User: The target is a VOC family protein from Ferrimonas.

Target sequence: MTFDKMMETLPAFAEKASKLADRLGLLRAGLVADHIALRITERADAEALRDDLLSRGTLLSDKEINGRPILLIQLHTPMQVGPWAIDLVELPFPDGKKRRDGWEHVELVMPCGATDKVQMLEAVKQIPAMIAKWPVLKDGTLGIEIKTSCPKGDDEPLANPTVAFRHDGITVKVHPHDMRDVLGLRQAEATA

Starting minibinder: MSEEEALAAWDKKYFKGWKEYFLRRYAGYSDRQLKKVVRNELKREEFTPLRRSFLESELRRLQ

This is the structural model for those sequences.
Amino acid sequence: MTFDKMMETLPAFAEKASKLADRLGLLRAGLVADHIALRITERADAEALRDDLLSRGTLLSDKEINGRPILLIQLHTPMQVGPWAIDLVELPFPDGKKRRDGWEHVELVMPCGATDKVQMLEAVKQIPAMIAKWPVLKDGTLGIEIKTSCPKGDDEPLANPTVAFRHDGITVKVHPHDMRDVLGLRQAEATA
Amino acid sequence: MSEEEALAAWDKKYFKGWKEYFLRRYAGYSDRQLKKVVRNELKREEFTPLRRSFLESELRRLQ
């Protein structure tokens, strides 16, 4: 598995993600993306892709979550993903349950000061195009699945609550902080 | 309140945080890379006034 192989499917992902973000009003809001995430189902493919990404980027994190590494790699050359320039790739190693390789989600930054998932959802709902659409989004009429989460770190001072919108096999997410900001604070506290 | 007025009010509320993040996010980009980012952002047909003004200023600076 190589980066060039994964790039073959990026245009199709970018089209779906751009359409979803546009329908949600997220493109009009001018939100900047911090990262894109992969799904790799075979460990050997994940290892090969990791090695290729590291020849063209820098490892920022390899933290294990649920018994598998989740890599964050900053590419030396940014990718264009629809309207977004993205240089951070999330590569979770397989957990034995995945069926298909591909691009899974793009994550957008809205610096809104939210510290929990309720605050984050309220901030996203205030986006003007979202206000008008919220009733049909919430009731499922548009076929878009909406989930909120707030990753819970033991000693993490910087919460990064997330709203995820899923449609047609891909996800667009919104959170208040770039993952590099979260990682910097986590790394500093781990060494203290 | 019209949709345009709501967008302008939202823009005014969030522009400072957005600008600070934009500048931090792209701080390591070359002028060529940043010019491409700014041009792509300006392709959006509808845009918040403060962000548009900022991006147009950045494009002029990078020329």

Expert: All structures and binding effects discussed here are computed, not measured.

User: What does A6D/R24V/Y29S do to the binder?

Expert: It is predicted to be damaging. Val24 cannot keep arginine's salt bridge to target Asp181, and Ser29 gives up tyrosine's contacts with target Pro78 and Asp87. These losses probably outweigh Asp6 settling against target Pro128.

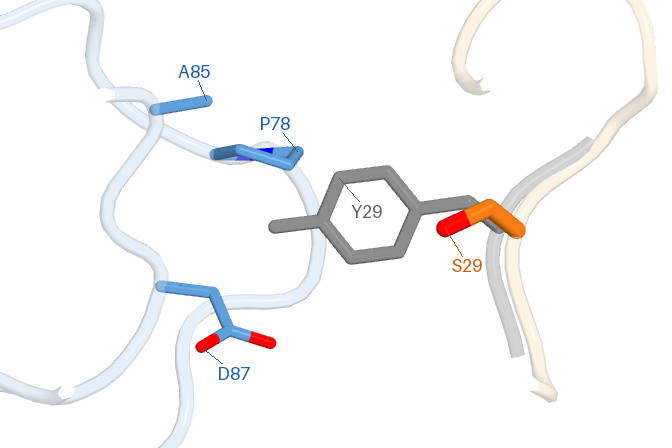
Y29S near target Pro78 and Asp87, with the old side chain gray, the new one orange and target residues blue. The close-ups each come from a single predicted structure, whose polar contacts are dashed; the text follows the consensus of the predictions, so the two can differ.

User: And A6H/Y21S/R44K/R51L?

Expert: This mutant is expected to be a much weaker binder. In the first helix, Tyr21 covers target Val32 and Val109 and hydrogen-bonds to Asp178, whereas serine hardly reaches the valines. Lys44 trades a hydrogen bond to the target's Leu27 backbone for contact with Pro83. New contacts from His6 and Leu51 apparently don't compensate.

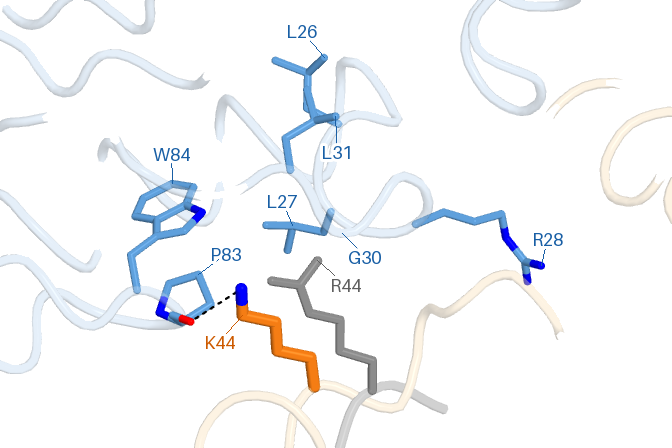
R44K near target Leu27 and Pro83.

User: How does W10M/Y26I/V37L fare?

Expert: It is a large predicted loss, with no reliable bound arrangement. The incumbent's Trp10 rests on a nonpolar target patch of Ala29, Met110, Ile127 and Pro128. Flexible methionine may replace that broad ring poorly, though the other mutations could contribute.

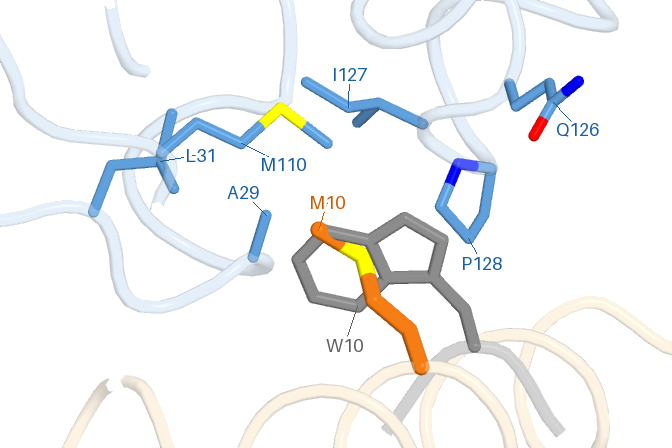
W10M near target Met110, Ile127 and Pro128.

User: What about R24P/R25M/E46F/R51I?

Expert: Binding is predicted to weaken sharply, and the binder shifts. Binder positions 24, 25 and 46 lose their salt bridges to target Asp181, Asp87 and Arg28, respectively. Proline may also strain the first helix.

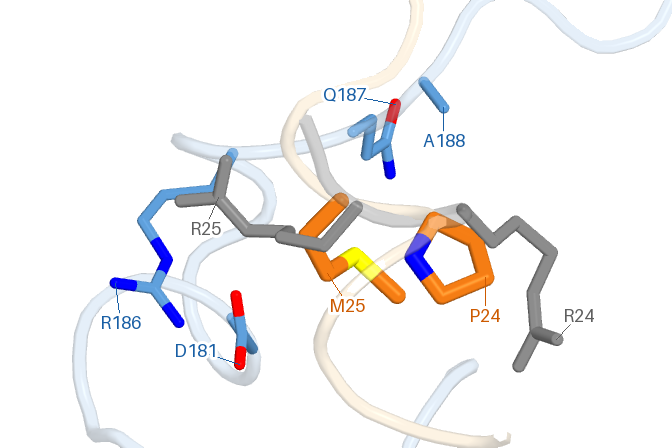
R24P and R25M near target Asp181 and Arg186, with the old binder laid onto the new pose.

User: And Y14M/Y26L/Y29N?

Expert: Replacing these three tyrosines is predicted to be very damaging. Met14 keeps target Cys112 but exchanges Met110 for Pro111, while Leu26 and Asn29 make no lasting contact. The binder's Trp18 and Arg25 also lose polar contacts, suggesting a wider loosening.

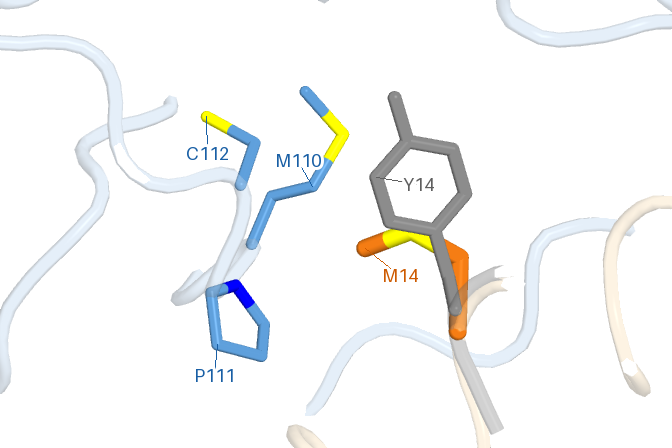
Y14M near target Met110, Pro111 and Cys112.

User: What happens with Y21F/R25D/Q33W?

Expert: It is predicted to be tolerated, leaving the incumbent in place. Phe21 lacks the hydroxyl that bonds to target Asp178. Asp25 gives up arginine's partners and sits near that same acid, but pairs with target Arg180 and Arg186. Trp33, in the second helix, spreads over target Thr77 to Gln80 and Ala85. Gains and losses may cancel.

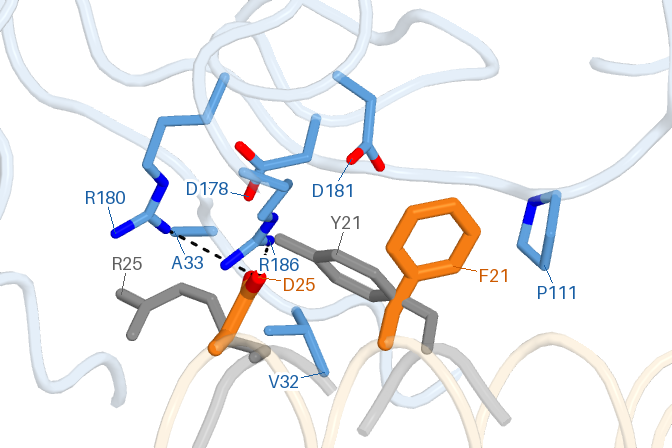
R25D and Y21F near target Asp178, Arg180 and Arg186.

User: Next, L7I/Y21L/Q33F/E46D?

Expert: It is far inferior by the score. Leu21 keeps tyrosine's neighbors without the hydrogen bond, and the shorter Asp46 loses the salt bridge to target Arg28. Ile7 holds its contact and Phe33 adds some, so the contacts only partly explain the drop.

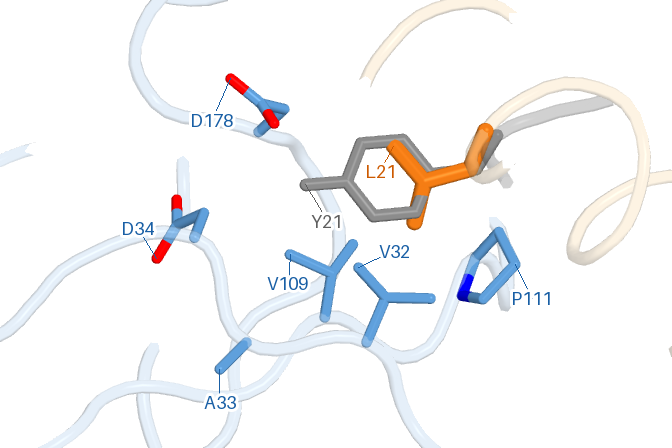
Y21L near target Val32, Val109 and Asp178.

User: And W10F/F47Y/T48S?

Expert: This is a predicted gain, and it becomes the incumbent. Phe10 retains tryptophan's nonpolar patch and adds target Gln126, which now hydrogen-bonds to binder Lys13 and Tyr14. In the loop, Tyr47 lies against target Arg28 and hydrogen-bonds to it, where phenylalanine had no stable contact. Ser48 has no lasting partner. Either new ring could be responsible.

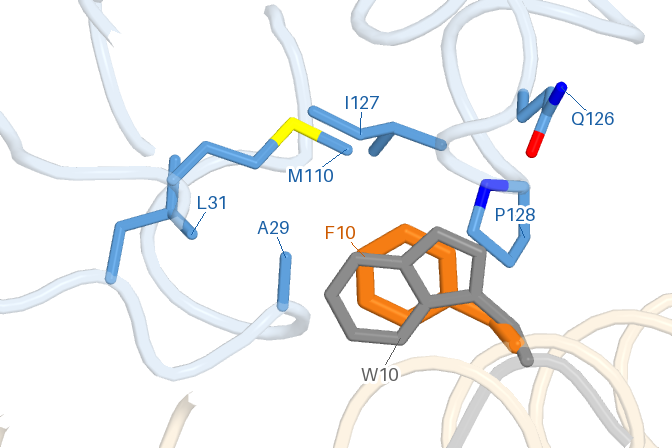
W10F near target Met110, Gln126 and Pro128.

User: What does L7E/F10Y/D11A/G17A do on that background?

Expert: Predicted binding is essentially unchanged, so none of it carries forward. Glu7 gains a salt bridge to target Arg28, and Ala17 meets target Pro111. Tyr10 keeps the nonpolar patch, but both it and binder Tyr14 lose their links to Gln126.

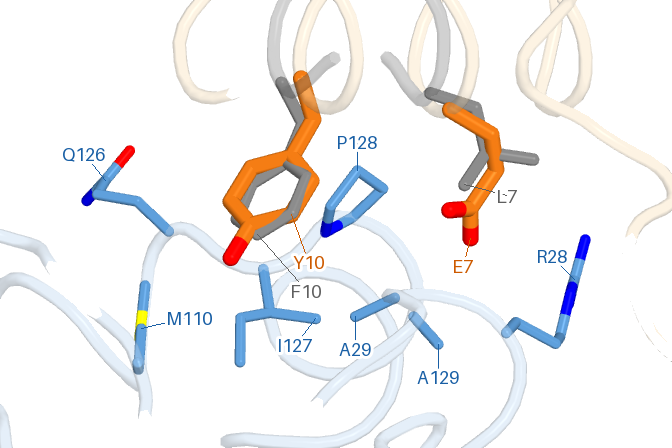
F10Y and L7E near target Arg28, Gln126 and Pro128.

User: How about F10L/R24H/R51N?

Expert: A weaker binder is expected. Leu10 only grazes target Pro128, suggesting that this patch prefers a ring. His24 reduces the salt bridge with target Asp181 to a hydrogen bond. In the third helix, Asn51 loses the hydrogen bonds that the incumbent's arginine makes to the target backbone at Arg28 and Ala29.

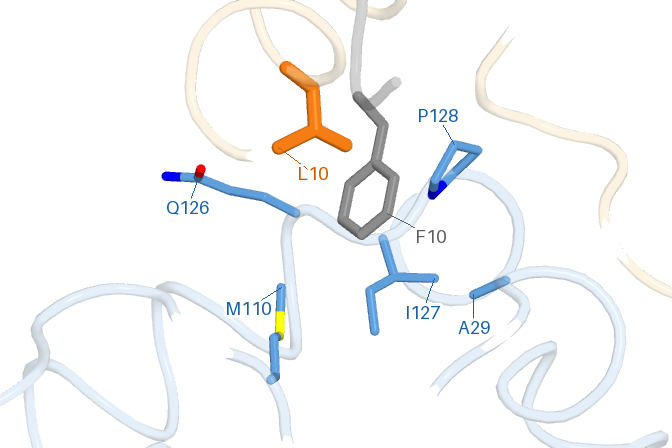
F10L near target Met110, Ile127 and Pro128.

User: And L7Y/G17M/W18L/Y29V?

Expert: These are predicted to be tolerated, without displacing the incumbent. Leu18 loses the hydrogen bond to the target's Gly30 backbone, and Val29 loses target Asp87. Met17 and Leu18 both meet target Pro111, however, and Tyr7 adds Arg28, perhaps restoring the balance.

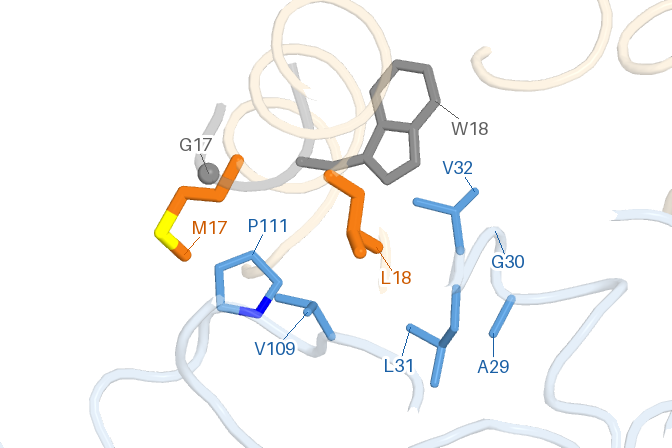
W18L and G17M near target Gly30 and Pro111.

User: What comes of W18Y/R25Y/E41Q?

Expert: The mutant is predicted to be strongly damaging. Tyr18 loses the bond to target Gly30, while Gln41 stays peripheral. Tyr25 preserves the hydrogen bonds to the target's Ala33 and Ala85 backbone, but not the salt bridge to Asp87. Since Asp25 was tolerated with other partners, having some charge pairing here may matter.

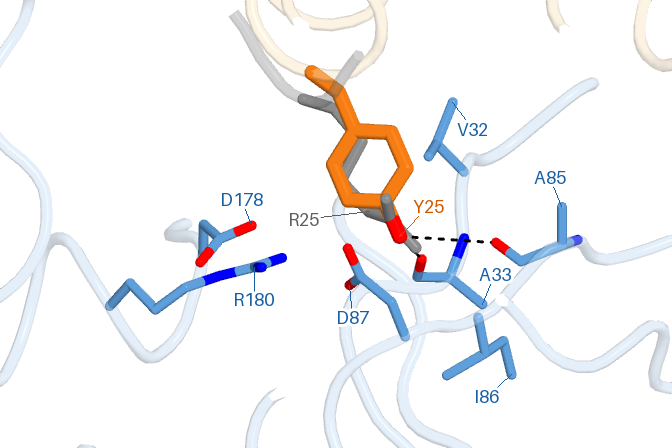
R25Y near target Ala33, Ala85 and Asp87.

User: And F10W/E41M/Y47D/R51W?

Expert: It is inferior by the score, although Asp47 forms a salt bridge with target Arg28 and Met41 reaches target Val32. Trp10 covers less of the target than phenylalanine, missing Ala29 and Gln126, and Trp51 forfeits arginine's backbone hydrogen bonds. Either could contribute.

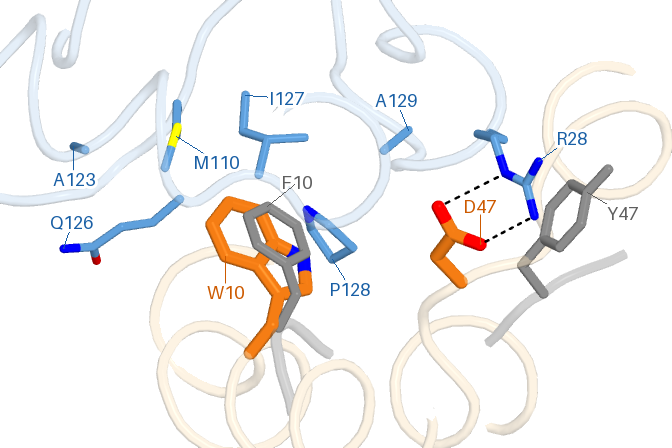
F10W and Y47D near target Arg28, Ile127 and Pro128.

User: What about K13L/Y21F/Q33K?

Expert: A large loss is predicted. Binder positions 13 and 14 both lose their hydrogen bonds to target Gln126, Phe21 loses the one to target Asp178, and Lys33 offers little. Y21F appeared in a tolerated mutant earlier, so its effect may depend on the accompanying mutations.

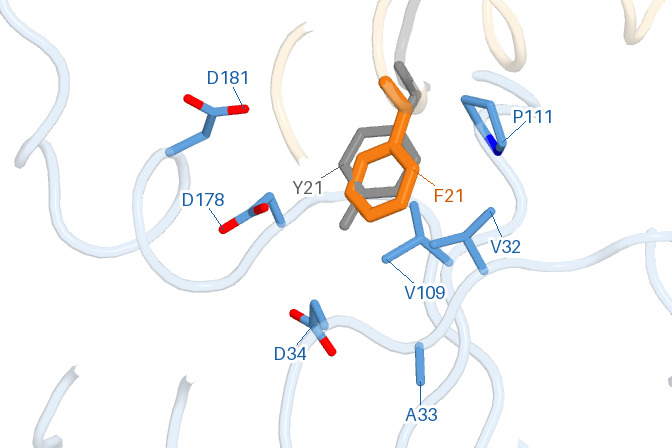
Y21F near target Val32, Val109 and Asp178.

User: And A6G/R44D/Y47M?

Expert: This is predicted to weaken binding. Gly6 largely loses target Pro128, Asp44 loses the hydrogen bond to the target's Leu27 backbone, and Met47 leaves target Arg28. Glycine may also make the helix less stable.

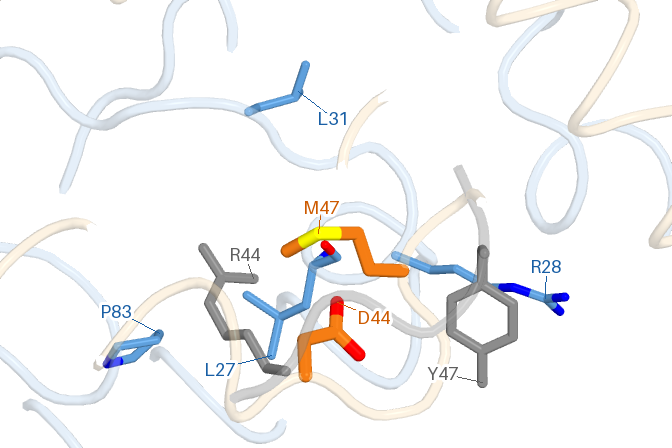
R44D and Y47M near target Leu27 and Arg28.

User: How does Y21V/Y26I/Y29F/Y47W compare?

Expert: It is level by the score, so the incumbent stays. Val21 keeps target Val32 and Val109 without Asp178, Ile26 loses contact, and Phe29 retains target Pro78 and Asp87 without a hydrogen bond. Trp47 lies against target Arg28 and Ala29 and bonds to the Arg28 backbone, possibly compensating. Tyrosine therefore seems replaceable at 21 and 26 in some settings.

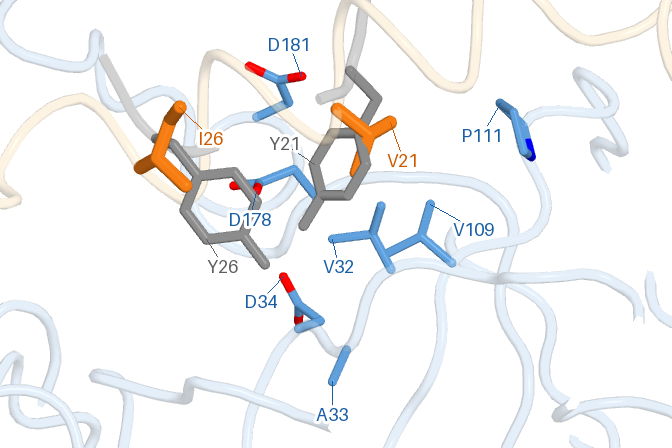
Y21V and Y26I near target Val32, Val109 and Asp178.

User: And A6L/L7V/G17P/R44Q?

Expert: The combination is predicted to be advantageous and becomes the incumbent. Leu6 reaches target Ile131, Val7 keeps Pro128, and Pro17 rests on Pro111, which glycine only brushed. Gln44 lies against target Leu27 without arginine's hydrogen bond. Added nonpolar contact is a plausible cause, though no mutation is isolated.

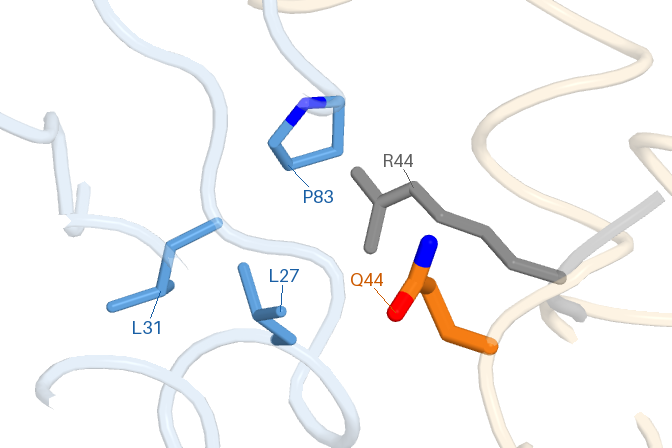
R44Q near target Leu27 and Pro83.

User: Which design is best overall?

Expert: That mutant, which carries A6L/L7V/W10F/G17P/R44Q/F47Y/T48S relative to the start and has a confidently predicted interface.

Final sequence: MSEEELVAAFDKKYFKPWKEYFLRRYAGYSDRQLKKVVRNELKQEEYSPLRRSFLESELRRLQ

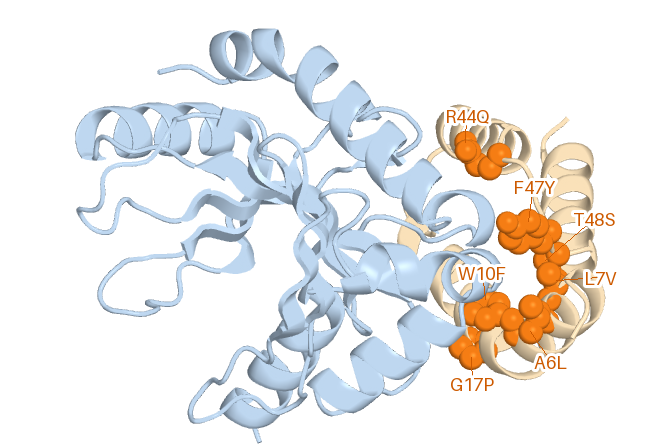
The final complex, with the target pale blue, the binder pale orange and side chains that differ from the start as orange spheres.

User: What does this target want from a binder?

Expert: The predictions favor a first helix that covers the target's nonpolar patches. That means an aromatic ring at binder position 10 against Met110, Ile127 and Pro128, Tyr14 beside Met110 and Cys112, and a hydrophobic side chain at 21 over Val32 and Val109. Nonpolar residues at 6, 7 and 17 extend the coverage to target Ile131, Pro128 and Pro111.

Around this, they favor Arg24 paired with target Asp181, a charged residue at 25, tyrosine or tryptophan at 47 against target Arg28, and Arg51 bonding to the backbone near target Ala29. Hydrogen bonds to target Gln126 accompany both predicted gains.

They disfavor nonaromatic residues at 10, serine at 21, small polar residues at 29, and replacing Arg24 or Arg51. Because every mutant combines several mutations, each of these preferences is an inference.